Mutating a helical minibinder against 6,7-dimethyl-8-ribityllumazine synthase

The starting design was a 91-residue minibinder that laid its second and third helices against 6,7-dimethyl-8-ribityllumazine synthase from the Bacteroidota/Chlorobiota group. All structures and effects on binding described here came from computation, not experiment.

Target sequence: MKVSIIYSRFNPEITSGLLEGAKKALKDKGIEERDIEIIDVPGAYEIPIVMEALCAKINRPDAVVLLGCIIKGETAHFEYVSGPVSDSIVRISYENMMPCGFGVLTTYNDEQAEQRSQLPPDSENNKGYEAALVAIEMYEKINNI

Starting binder: SVRERYERRAEKMFELRREFLEEFMRTPLAFAALRSMRKQFEEQMARLKTAEELEALYREFFEGFMEYVRERGGVSEEDLERLRERHEAIR

In silico complex, binder last:
Amino acid sequence: MKVSIIYSRFNPEITSGLLEGAKKALKDKGIEERDIEIIDVPGAYEIPIVMEALCAKINRPDAVVLLGCIIKGETAHFEYVSGPVSDSIVRISYENMMPCGFGVLTTYNDEQAEQRSQLPPDSENNKGYEAALVAIEMYEKINNI
Amino acid sequence: SVRERYERRAEKMFELRREFLEEFMRTPLAFAALRSMRKQFEEQMARLKTAEELEALYREFFEGFMEYVRERGGVSEEDLERLRERHEAIR
Repeated sequence: MKVSIIYSRFNPEITSGLLEGAKKALKDKGIEERDIEIIDVPGAYEIPIVMEALCAKINRPDAVVLLGCIIKGETAHFEYVSGPVSDSIVRISYENMMPCGFGVLTTYNDEQAEQRSQLPPDSENNKGYEAALVAIEMYEKINNI
Repeated sequence: SVRERYERRAEKMFELRREFLEEFMRTPLAFAALRSMRKQFEEQMARLKTAEELEALYREFFEGFMEYVRERGGVSEEDLERLRERHEAIR
């Protein structure tokens, strides 16, 4: 199983925890490091276009894991980014039949993001861990229909 | 025309790949990946003008399909070599 992880560098202390969580979940499921591709992007807004580019590869991934952190600020930026990112990811997944794990945090403050990106990770304390598990499960479910 | 020849050749090649997946790798996501490869091939072929460019595109997409199958296991190198031989026989 070939998995691509796309992770945002914005809020790096949070997203590094999400990345470690996703990697741990893939390893726990027996996916070897050589079968994992990791691509970083500046922010969550850049995730959908990289996902689309991966779907267009000749040797596309079997599933993708999407990691980012968008924390609400004093402006409307939060809503202008979080909605379009989520909608685009759902559309790209559906249009390409690409299983994906959605691990882009959209929280009101830093503490909520920290609580969802903890190490050592599990499916309850780390959204990146959970997102990677979802990607694997959806890959398996689709292939058994 | 040259383009028409390559279009007919492409149809044969993608049918061969579909038949191969049906025999050795019958999963919905493998067929989705093949559909994606075909879409990308057709879009790129429409932008090319020379037989040299078209031939390079054919090689790229065939080797990409071989890599896709090989990396996921469950198919022998003997079966992959037979696929290559059948592909090269398409004119």

On binder helix 2, L29 sat in a largely hydrophobic patch formed by target M97, P99, Y139, I142 and N143. Binder M37, E60 and F61 gathered around I58, in a target loop. Further along helix 3, Y68 leaned on target N59, while E71 and R72 formed salt bridges with target K2 and D62, respectively. Each variant was made from, and compared with, the best design so far, called the baseline. All mutations were in the binder.

1. P28K+L29I+F61Y ranked better than the start and became the baseline. K28 kept the proline's contact with target I142 and reached I145, hydrogen-bonding to its backbone, which proline has no donor to do. I29 and Y61 kept their predecessors' partners. The added bond may have helped, though no mutation was tested alone.

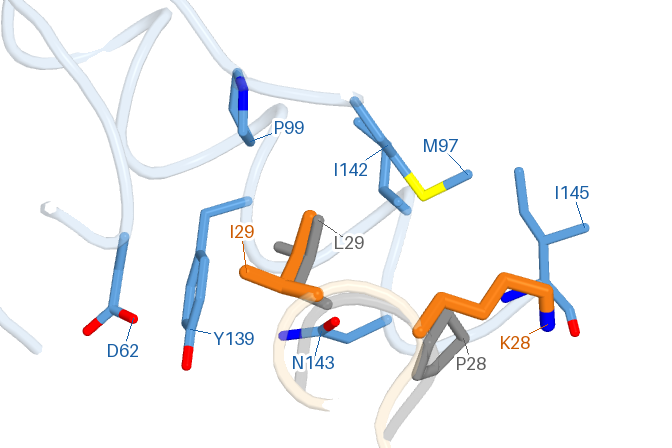
L29I and P28K near target M97, I142, N143 and I145, with old side chains gray, new ones orange and target residues blue. Each close-up shows one of several predicted models, with close polar atoms joined by dashes; only those that persist from model to model count as bonds in the text.

2. R5Y+K28P+I29L+S36N scored below the baseline. Restoring proline gave up the lysine's contacts with target I142 and I145, while L29 occupied the same patch as I29. N36 kept the serine's hydrogen bond to the target C55 backbone and added one to N96, and position 5 stayed off the interface. The reversions may have outweighed the new bond.

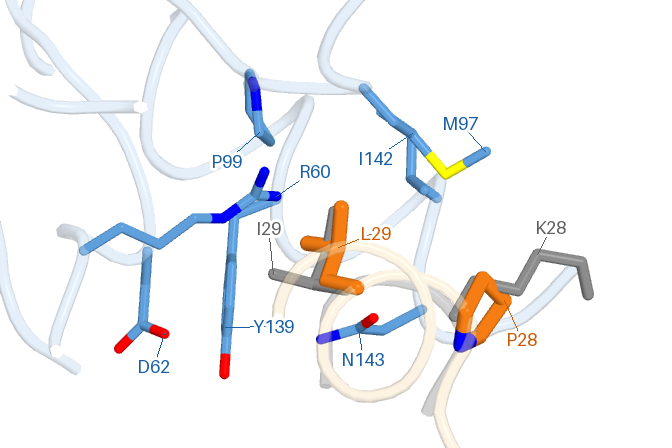
I29L and K28P beside target M97, P99, I142 and N143.

3. With A32Y+Y68Q+R72L, predicted affinity was far lower. The binder could not be placed reliably, so only the old contacts offer clues. R72 had paired with target D62 and hydrogen-bonded to N59 and the R60 backbone, none of which a leucine side chain can do. Tyrosine may also have been too bulky where A32 met target M97.

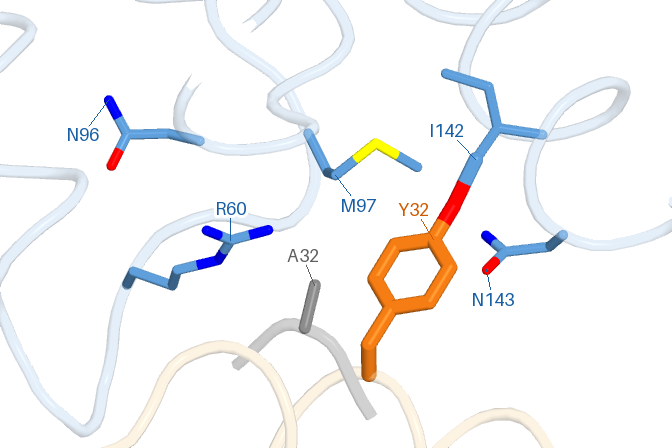
A32Y with target R60, N96 and M97.

4. Y61I+F65Y ranked far worse, and no dependable binding arrangement emerged. Y61 had rested against target I58, which F65 only grazed. Replacing a broad ring with a branched side chain, while adding a hydroxyl one turn away, could have disturbed that contact or the binder's own packing.

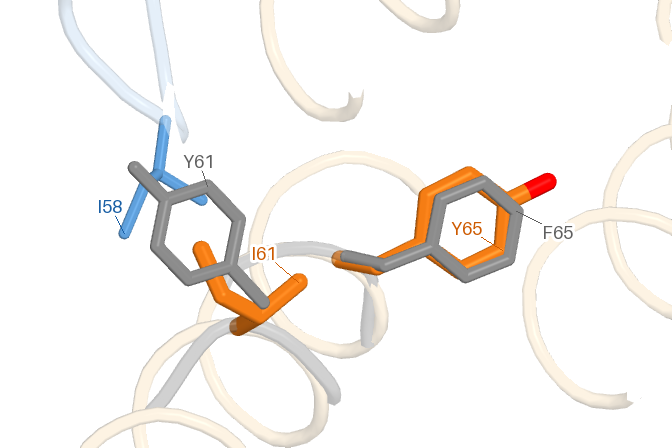
Y61I and F65Y around target I58.

5. The modelled interface deteriorated with A33F+M37L. A33 had fitted against target R60, whereas the much larger phenylalanine only brushed R60 and I58. L37 still met target I58. Elsewhere, binder Q40 gained a hydrogen bond to the target A56 backbone and binder Y68 lost target N59, suggesting that the helices had shifted.

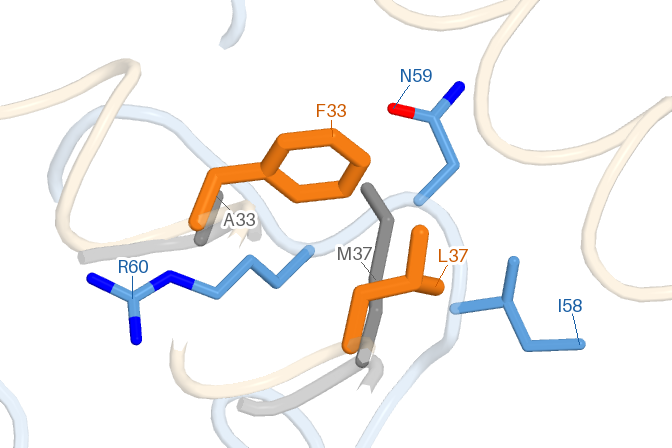
A33F and M37L next to target I58, N59 and R60.

6. I29V+E67G lowered predicted affinity. Valine, one carbon smaller than isoleucine, kept target P99, Y139 and N143 but no longer reached M97 or I142. Position 67 was marginal to target N59 before and after. An underfilled hydrophobic patch is a plausible cause, although glycine may also have destabilized helix 3.

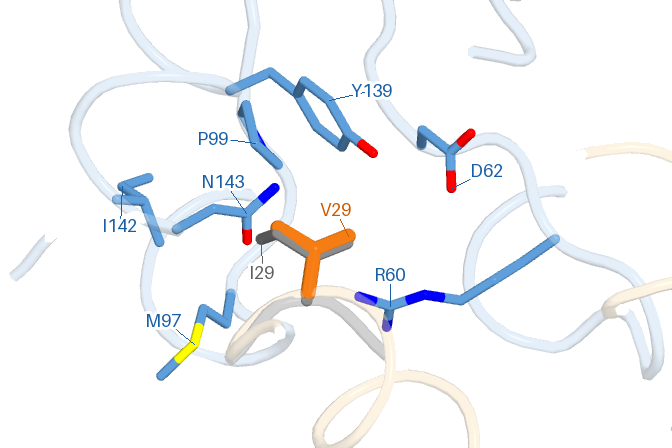
I29V among target M97, P99, Y139 and I142.

7. I29V+Q40L+E67K+R72I scored far below the baseline. There was no trustworthy model of the complex to inspect. Besides shrinking position 29 and replacing the glutamine that met target A56, the variant removed the arginine that paired with target D62. Losing that polar network could explain why it fell further than variant 6.

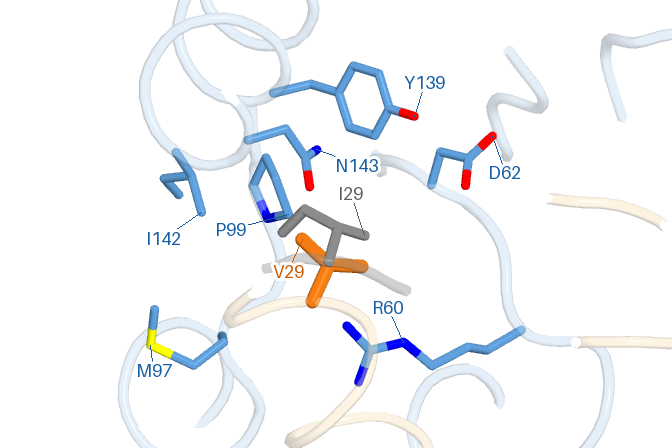
I29V with target D62, M97, P99 and Y139.

8. For I29M+Q40I+Y61V+Y68Q, the ranking was far worse and the binder's position was left uncertain. The tyrosines that had covered target I58 and N59 both gave way to smaller side chains. Less support for that loop is one possible reason, but the mutations facing target M97 and A56 could have contributed too.

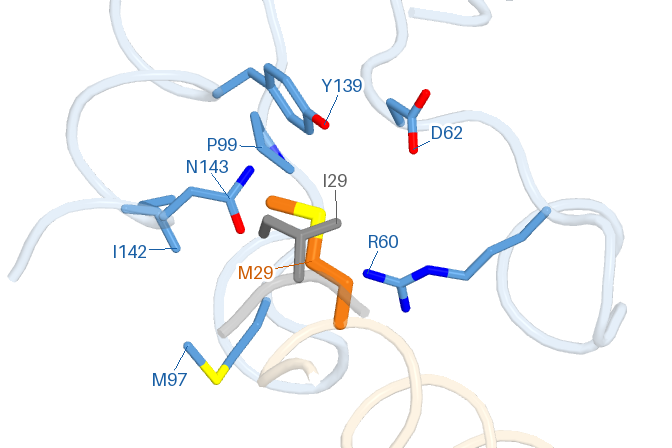
I29M amid target M97, P99, Y139 and I142.

9. Predicted affinity dropped sharply with T27V+I29Q+A33M+R35E, and the new contacts could not be established. Glutamine put a polar amide where isoleucine had filled the hydrophobic patch, and methionine added bulk where A33 had met target R60. Either could have been costly, as could the charge reversal near target M97.

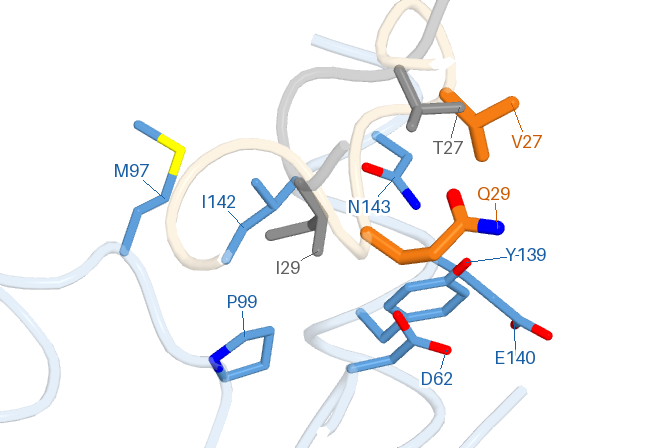
I29Q and T27V laid onto the earlier design's pose, near target M97, Y139, I142 and N143.

10. I29V+E60T ranked worse. Valine again fell short of target M97 and I142, and threonine barely reached target I58, against which the longer glutamate had lain. The same loss at position 29 as in variant 6, with a different companion mutation, strengthened the case that valine was too small.

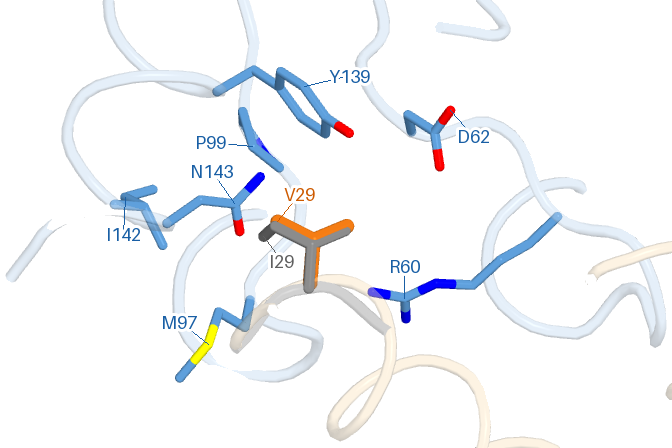
I29V facing target P99, Y139, I142 and N143.

11. I29M+M37L made the modelled interface deteriorate greatly. Both residues kept their partners, M29 in the hydrophobic patch and L37 at target I58. However, binder S36 lost its bond to the target C55 backbone, and binder R72 lost its close packing with target D62. Even conservative changes in shape may thus have unsettled distant contacts, though these losses hardly explain so large a drop.

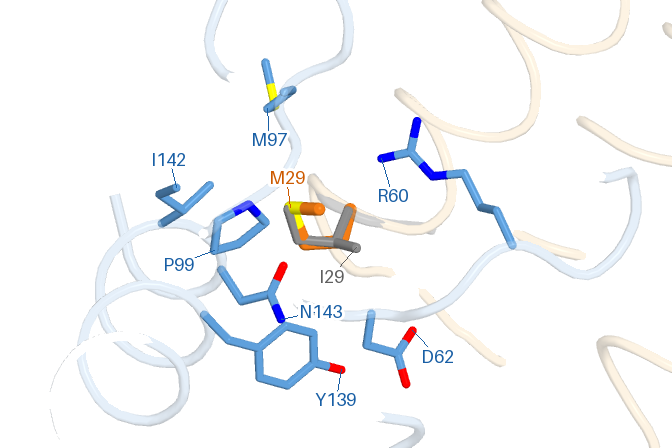
I29M alongside target D62, M97, P99 and Y139.

12. T27S+A32K+F65Q scored below the baseline. S27 formed a hydrogen bond to target N143, K32 still met target M97, and position 65 remained at the fringe of target I58. The cost seemed to lie elsewhere: binder S36 lost its bond to target C55, and binder Q40 and R72 no longer nestled against target A56 and D62, respectively.

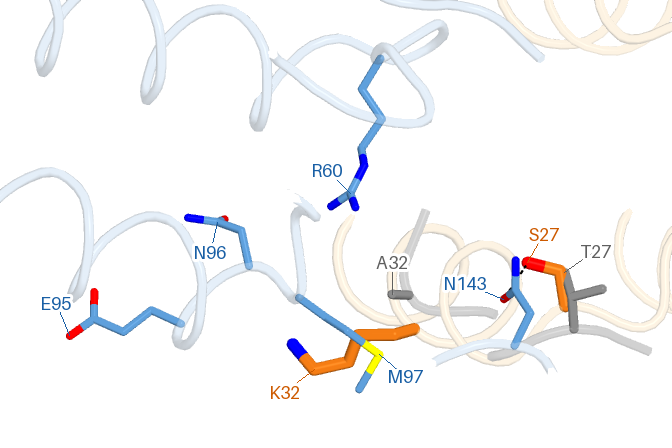
A32K and T27S near target N96, M97 and N143.

13. T27S+S36W+G64F gave much lower predicted affinity, with no convincing placement on the target. Small S36 had hydrogen-bonded to the target C55 backbone, and G64 had lain just within reach of target I58. Large aromatic side chains probably did not fit at one or both sites.

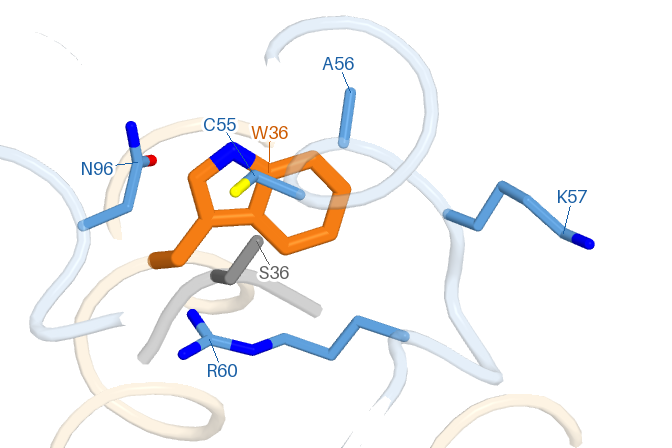
S36W beside target C55, A56, R60 and N96.

14. E67D+R72E ranked far worse. The bound arrangement was too uncertain to read, but the mutation at 72 put a negative charge where arginine had paired with the negative target D62. As in variants 3 and 7, losing R72's interactions seems a likely cause, especially since E67 had only skimmed target N59.

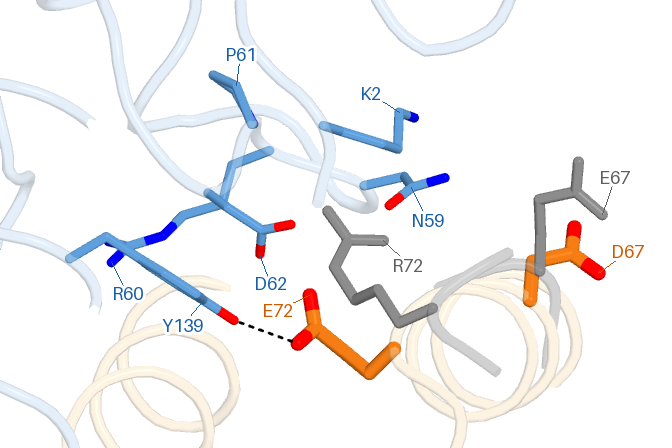
R72E and E67D with target K2, N59, R60 and D62.

15. The modelled interface improved with R26P+S36N+R38A+E43K, which became the baseline. N36 hydrogen-bonded to both the target C55 backbone and N96, where serine had reached only C55. The other mutated positions made no lasting target contact. The longer amide is the visible candidate for the gain, but it made the same bonds in the lower-ranked variant 2, and changes in loop rigidity or surface charge may also have mattered.

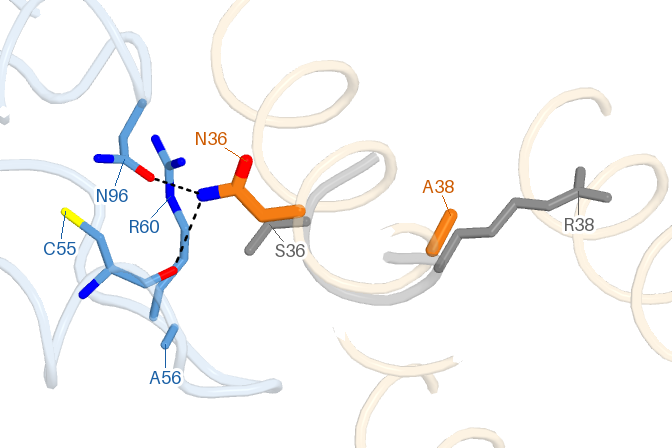
S36N and R38A with target C55, A56, R60 and N96.

16. M37V+Y68N scored far below the new baseline. Valine made only glancing contact with target K57 and I58, where methionine had lain against I58, while N68 still met target N59. Binder K28 also lost its contact with target I142 and its backbone bond to N143, and binder N36 lost its bond to target C55. Shortening these side chains apparently changed how helix 2 was seated.

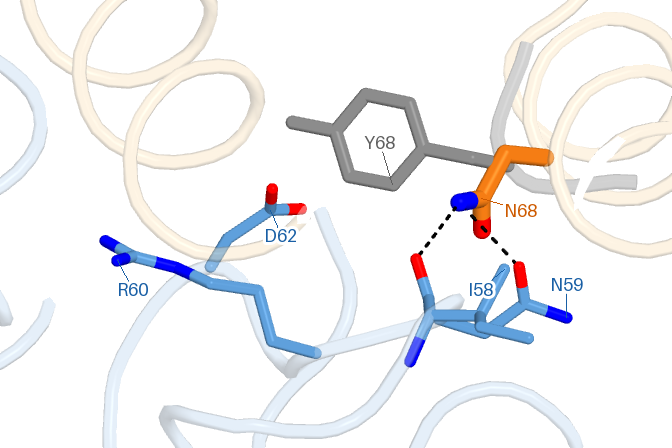
Y68N near target I58, N59, R60 and D62.

17. Predicted affinity was higher with Q40N+E71D, and both mutations were kept. In the baseline, Q40 had only a slight contact with target A56, whereas N40 hydrogen-bonded to its backbone. D71 preserved the salt bridge to target K2 and the hydrogen bond to N59. Each mutation kept the functional group on a shorter, less flexible side chain, which may have suited the spacing, but their contributions were not separated.

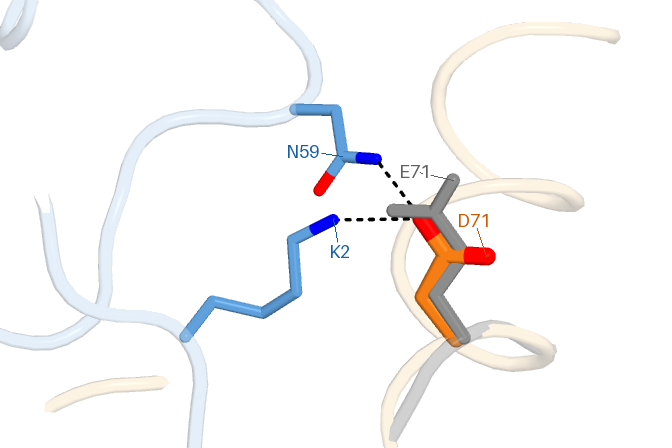
E71D beside target K2 and N59.

Variant 17 was the best design overall. It carried R26P+P28K+L29I+S36N+R38A+Q40N+E43K+F61Y+E71D, ranked far better than the start and had a confidently predicted interface.

Final binder: SVRERYERRAEKMFELRREFLEEFMPTKIAFAALRNMAKNFEKQMARLKTAEELEALYREYFEGFMEYVRDRGGVSEEDLERLRERHEAIR

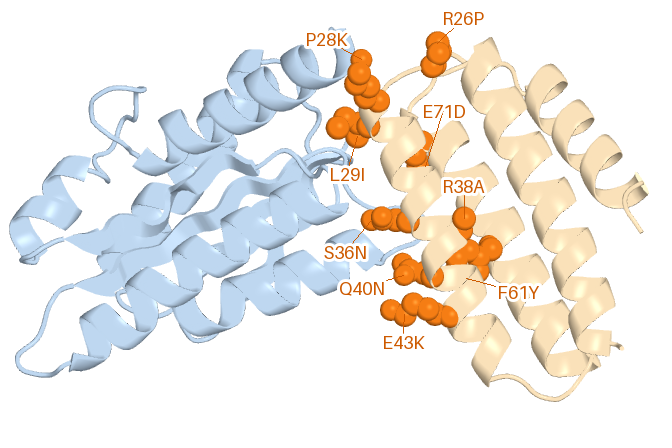
The final complex, with the target pale blue, the binder pale orange and side chains that differ from the start as orange spheres.

For this target, the predictions favored two hydrophobic contact areas. At binder position 29, isoleucine spanned the patch of target M97, P99, Y139 and I142, with small alanines nearby at 32 and 33. Around target I58 and N59, the preferred binder side chains were long or aromatic: M37, E60, Y61 and Y68.

The favored polar residues often reached the target's backbone: binder K28 to I145, N36 to C55 (with a further bond to target N96), and N40 to A56. On helix 3, the models favored complementary charges, with an acid at 71 for target K2 and arginine at 72 for target D62.

The predictions argued against replacing R72, making position 29 smaller or polar, trimming the side chains around target I58 and N59, or adding bulk at 32, 33 or 64 or a large ring at 36. Even I29M and M37L appeared only in lower-ranked variants. Because every variant combined mutations, these preferences for individual positions remain inferences.